Mutations at the interface of a nanobody with Migration and invasion enhancer 1

The site on Migration and invasion enhancer 1 posed a problem of mixed chemistry. Its helices and loops placed hydrophobic side chains beside charged ones, so a binder had to cover nonpolar surface without leaving buried charges unpartnered.

The target sequence was: MSGDTGTTSVAPPPGETEPGHGVRIVVEYCEPCGFEATYLELASAVKEQYPGIEIESRLGGTGAFEIEINGQLVFSKLENGGFPYEKDLIEAIRRASNGEPLEKITNSRPPCVIL

The starting nanobody was: QVQLVETGGGLVQPGGSLRLSCTASGFTSSYSAMNWVRQAPGKGLEWLSGISYSSNYIYYADSVKGRFTISRDNAKNTLYLQMNSLQPDDTAVYFCAKDDTFHPEYYGDIDELDYWGQGTQVTVSS

Modelled complex:
């Protein structure tokens, strides 16, 4: 990319159109509830499918498992009572990576009675 | 549509070993935890083991801990159960099962497993 010297001092990496580039996910979860493992597995799966994605966590209140994509809340365990289906989260990430509008995921499995 | 198909069952002598396989097909994602459950003749379902997508979280029922080993190969969408030191009490139909959410720490509650295979018979007798 020799011709891009007038734009930046650092050329974009070749082939840096990795799936998920420019998408940032924040998961706010209740650590004492035991949701860290759920977060770590979600992060592992998402990074495998979207290598360019940025994903991080922060401490959440009791019962929280709240997912934001590019600063927009797309899933709330506090509102829905369960965990998101895999297909719905992957679709939300695909929409974000394409610059499409994000909608809240409202479909979830009800929580187990053993809570 | 998810399908789970178990294979590898059969007749084995006490002290023997078997390796069960479960191949998942017909869905776009395999990121959930996978589980093995069995049903002995005349008994209820008994959860045996669960494994997370990354294989970093693995759990066993006390009845099989130390004898059975769960593993998965995500590239092949296949779940395995290596069963060693089999005894007559291990005679059962063995099922693989999964739930369809990101819930990798959850195991042992059969009512939350959404998809089930048809099972494979394991018979341990002399």

All structures and binding changes were computed, and none was measured in the laboratory. Numbering ran sequentially along each chain, without an antibody scheme.

The predicted effect of Y57I, judged against the starting design, was a reduction in binding. In CDR2, Y57 had rested on target A37 and E41, and the mutant could not be placed reliably, leaving the cause uncertain.

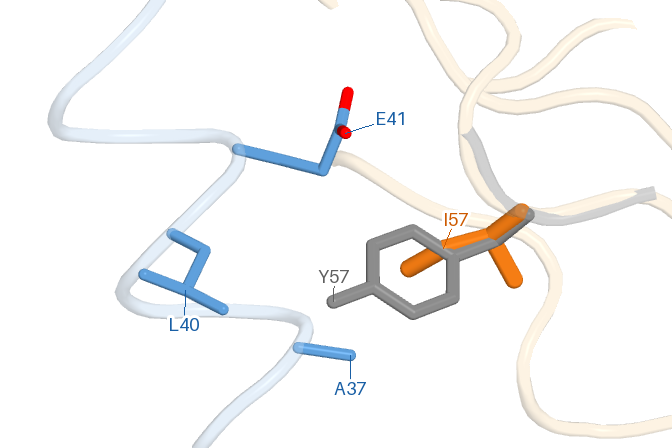
Y57I laid onto the earlier pose near target A37, L40 and E41, with the old side chain gray, the new one orange and the target blue. Here and below, any dashes link polar atoms that lie close in one sampled model; some don't hold up in repeat predictions, and the text doesn't count them.

Relative to the starting design, Y106M did not appreciably alter the modelled association and was not kept. Neither side chain at this CDR3 position held a steady target contact, which probably explained the indifference.

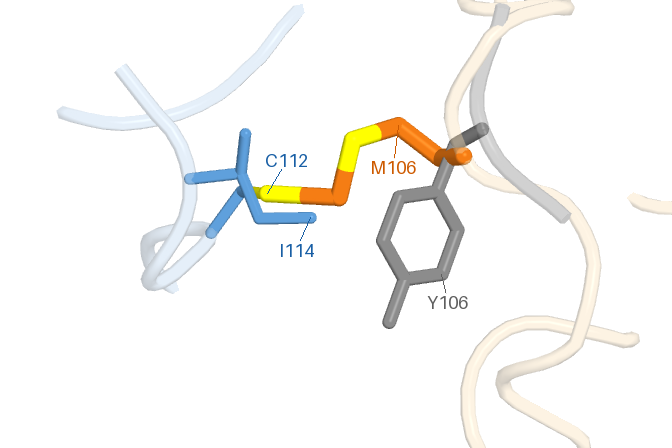
Y106M near target C112 and I114.

Owing to H103F, the predicted complex strengthened. The CDR3 histidine had lain against target F83, whereas phenylalanine met the helical residues A37, T38 and E41. A less polar ring plausibly suited their methyl and methylene groups. This mutant became the current lead.

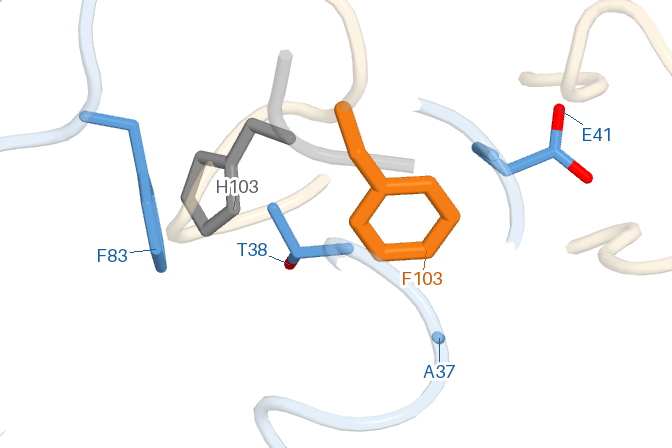
H103F with target A37, T38, E41 and F83.

Applied together, S29D, Y31F, S32R and F102Y were predicted to be highly detrimental to binding. Binder S29 had hydrogen-bonded to target E86, and binder F102 had touched target L42, A45, E86 and L89. Like-charge repulsion or a hydroxyl among leucines might have been responsible, but no dependable pose emerged.

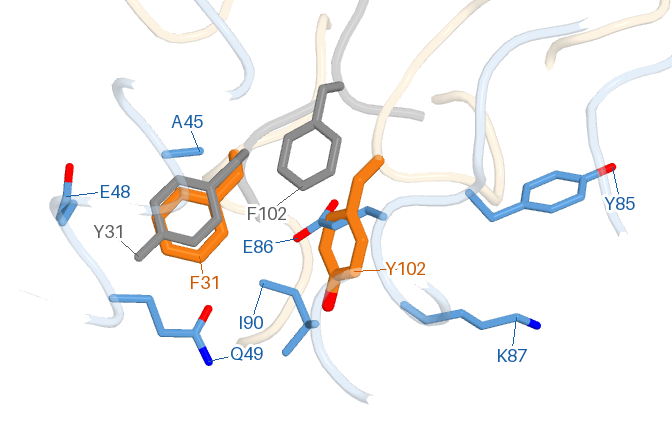
F102Y and Y31F laid onto the earlier pose near target A45, Q49, Y85, E86 and I90.

The computed effect of S29Y with Y53D, against the current lead, was a large reduction in binding. The original side chains had hydrogen-bonded to target E86 and E48, respectively. The mutant's placement was uncertain, although aspartate near target E41 and E48 would plausibly have been repelled.

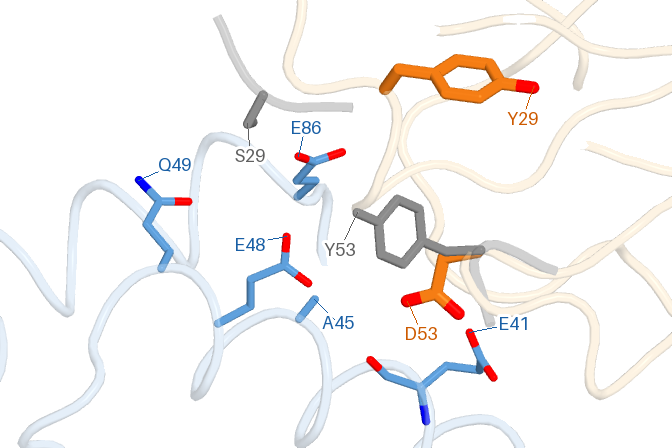
Y53D and S29Y laid onto the earlier pose near target E41, E48 and E86.

Relative to the current lead, S30I, F103H, E105D and D109Y weakened the predicted association, and no reliable pose was found. The set undid the favorable phenylalanine and shortened binder E105, which had lain on target F83. The reversion was a likely contributor but was not isolated.

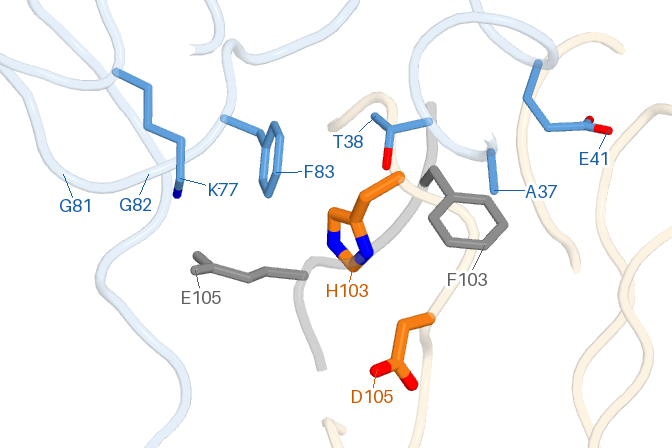
F103H and E105D with target A37, T38, E41, K77 and F83.

With S30I, Y31F, T101V and D114A, the modelled complex strengthened greatly, and the pose shifted. In CDR1, Y31 had touched only target A45, whereas F31 also reached V46, Q49, Y50, E86 and I90. Losing the hydroxyl may have let the ring settle between the helices, although Y31F had also appeared in a much poorer mutant. Binder I30 formed a backbone hydrogen bond with target Q49, binder V101 kept the packing on target Y85 and R109, and binder A114 gave up a salt bridge to that arginine. No mutation could be credited alone, and all four entered the current lead.

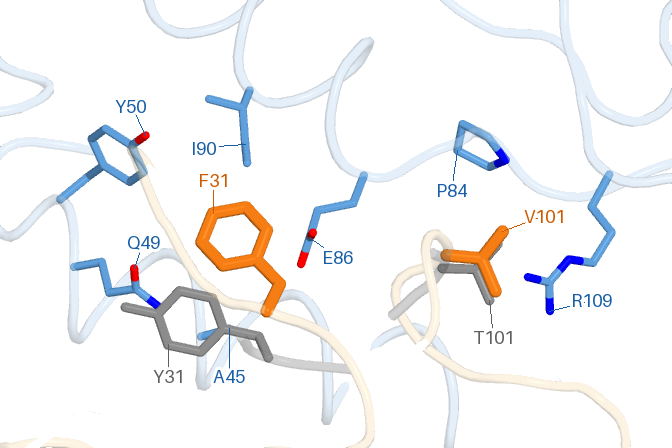
Y31F and T101V with target A45, Q49, Y50, E86, I90 and R109.

Applied to this lead, F31Y, V101T, F103D and A114D were predicted to harm binding severely. Three were reversions, and the other put a carboxylate where a ring had met target T38 and E41. Repulsion was plausible, but the new contacts could not be established.

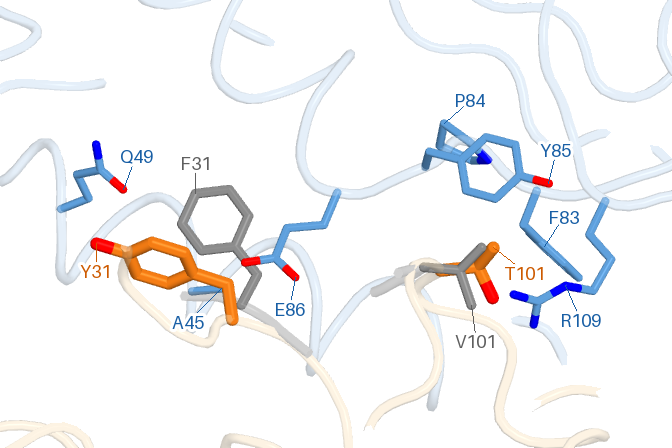
F31Y and V101T with target A45, Q49, Y85, E86 and R109.

The expected effect of S52F with Y57L on binding was neutral, and the pair was set aside. Binder F52 exchanged a hydrogen bond to target E41 for packing, while binder L57 only grazed that glutamate. Gains elsewhere, including a backbone hydrogen bond between binder F102 and target P84, may have compensated.

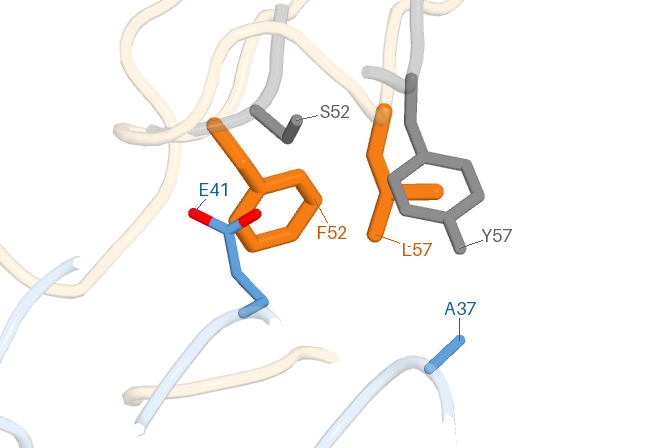
Y57L and S52F with target A37 and E41.

Relative to the current lead, I30L, S52D, Y53V and S54T greatly weakened the computed association, leaving no trustworthy pose. Binder residues 52 to 54 had all hydrogen-bonded to target E41, and Y53 also to target E48. Adding an acid while removing the tyrosine probably disrupted this network.

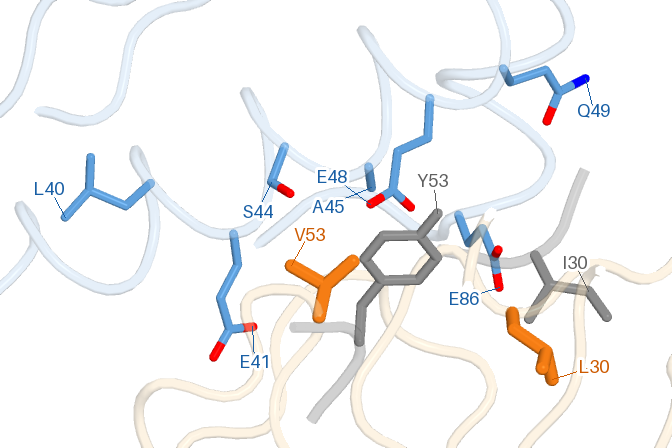
Y53V and I30L with target E41, S44, A45, E48 and Q49.

After Y57L and E105G, the predicted complex was about as strong as before, and the current lead stood. Glycine lost the packing on target F83, and leucine scarcely reached target E41. Binder V101 now touched F83, perhaps offsetting the loss.

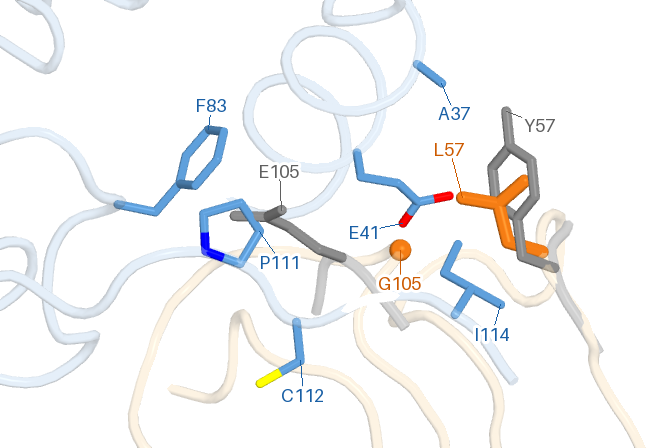
Y57L and E105G with target A37, E41 and F83.

In combination, F31Y, V101G, F103A and E105D were predicted to be strongly detrimental to binding. They restored the hydroxyl in a largely nonpolar setting and trimmed side chains that had covered target Y85, R109, T38, E41 and F83. Lost packing was a reasonable inference, though the mutant had no well-defined pose.

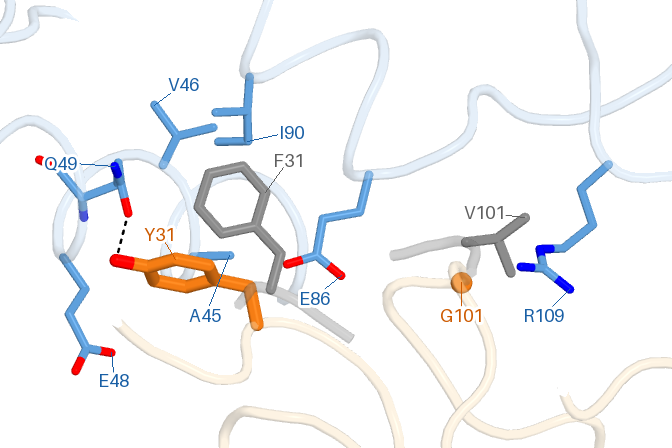
F31Y and V101G with target A45, V46, E86, I90 and R109.

The predicted effect of M34L with Y57L was an improvement in binding, and both joined the current lead. Neither residue at binder position 34 steadily touched the target, and L57 merely brushed target E41. Elsewhere, binder F31 gained target L89, F103 gained target F83, and F102 bonded to the backbone of target P84. The neutral S52F and Y57L mutant had shown the same gains, so these did not fully explain the result.

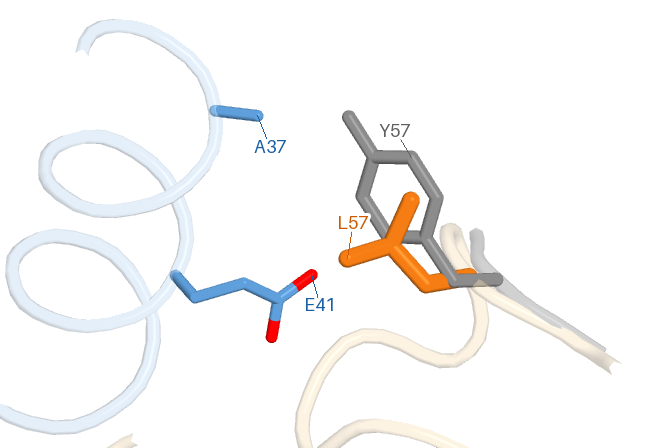
Y57L with target A37 and E41.

Relative to this new lead, S32T, S52R, S54G and D100L sharply weakened the modelled association. Binder S32 had hydrogen-bonded to target E86, S52 and S54 to target E41, and D100 had formed a salt bridge with target R109. Disturbing so many polar partners probably mattered, but the mutant could not be positioned with confidence.

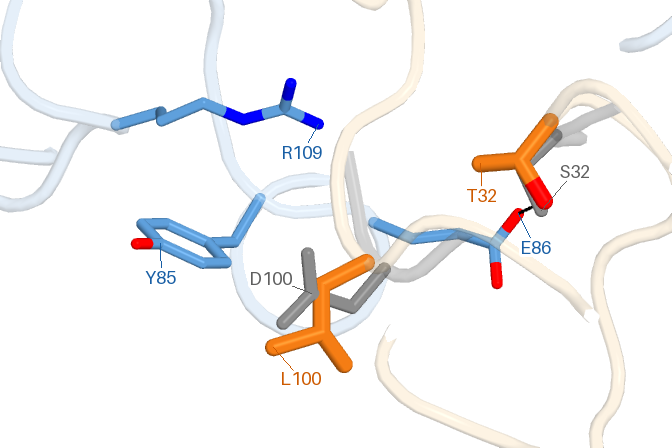
D100L and S32T with target Y85, E86 and R109.

Owing to S52F and E105G, the predicted complex weakened. Phenylalanine lost the hydrogen bond to target E41, glycine lost both a salt bridge to target K77 and packing on F83, and binder Y53 no longer bonded to target E48. Each mutation had been tolerated alongside Y57L earlier, suggesting that their cost depended on context.

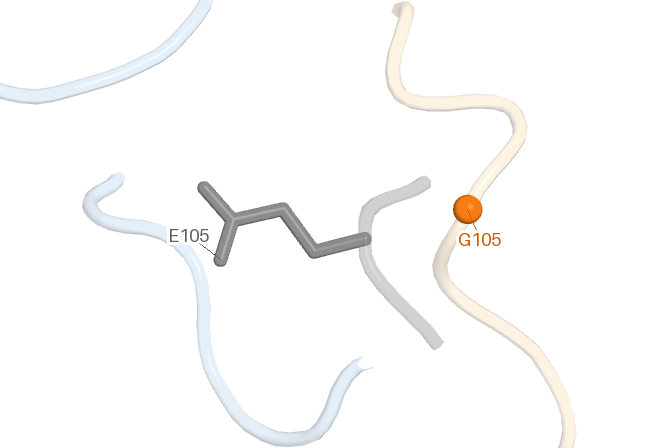
E105G, with the earlier binder laid onto the new pose and no target residue close enough to be drawn.

The best design therefore carried S30I, Y31F, M34L, Y57L, T101V, H103F and D114A. It had a confidently modelled interface and was predicted to bind far better than the starting nanobody.

Its sequence was: QVQLVETGGGLVQPGGSLRLSCTASGFTSIFSALNWVRQAPGKGLEWLSGISYSSNLIYYADSVKGRFTISRDNAKNTLYLQMNSLQPDDTAVYFCAKDDVFFPEYYGDIDELAYWGQGTQVTVSS

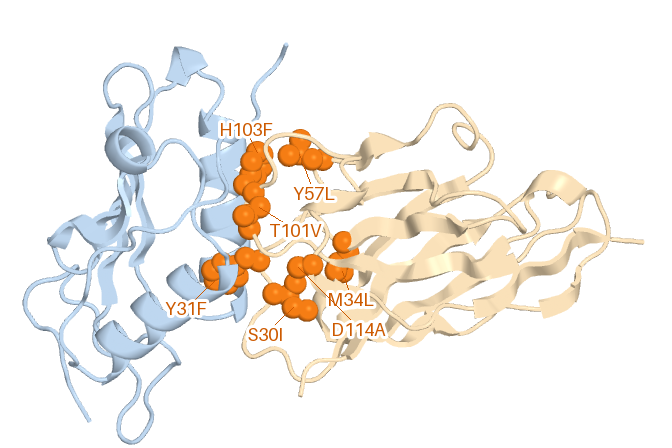
The final complex, with the target pale blue, the binder pale orange and side chains differing from the start as orange spheres.

Overall, the predictions favored hydrophobic rings bordered by polar partners. Binder F31 lay among target L42, A45, V46, L89, I90 and I93, binder F102 covered target T38, L42, F65, F83 and L89, and binder F103, the only gain isolated by a single mutation, met target T38, E41 and F83. Around them, binder S32, S52, Y53 and S54 offered hydrogen bonds to target E86, E41 and E48, while the binder's acidic D99, D100 and E112 paired with target R109, and E105 with target K77. The predictions disfavored acids facing the target's glutamates, more polar or smaller replacements for the three phenylalanines, and wholesale changes to binder residues 52 to 54, although these cautions rested mostly on combined mutations.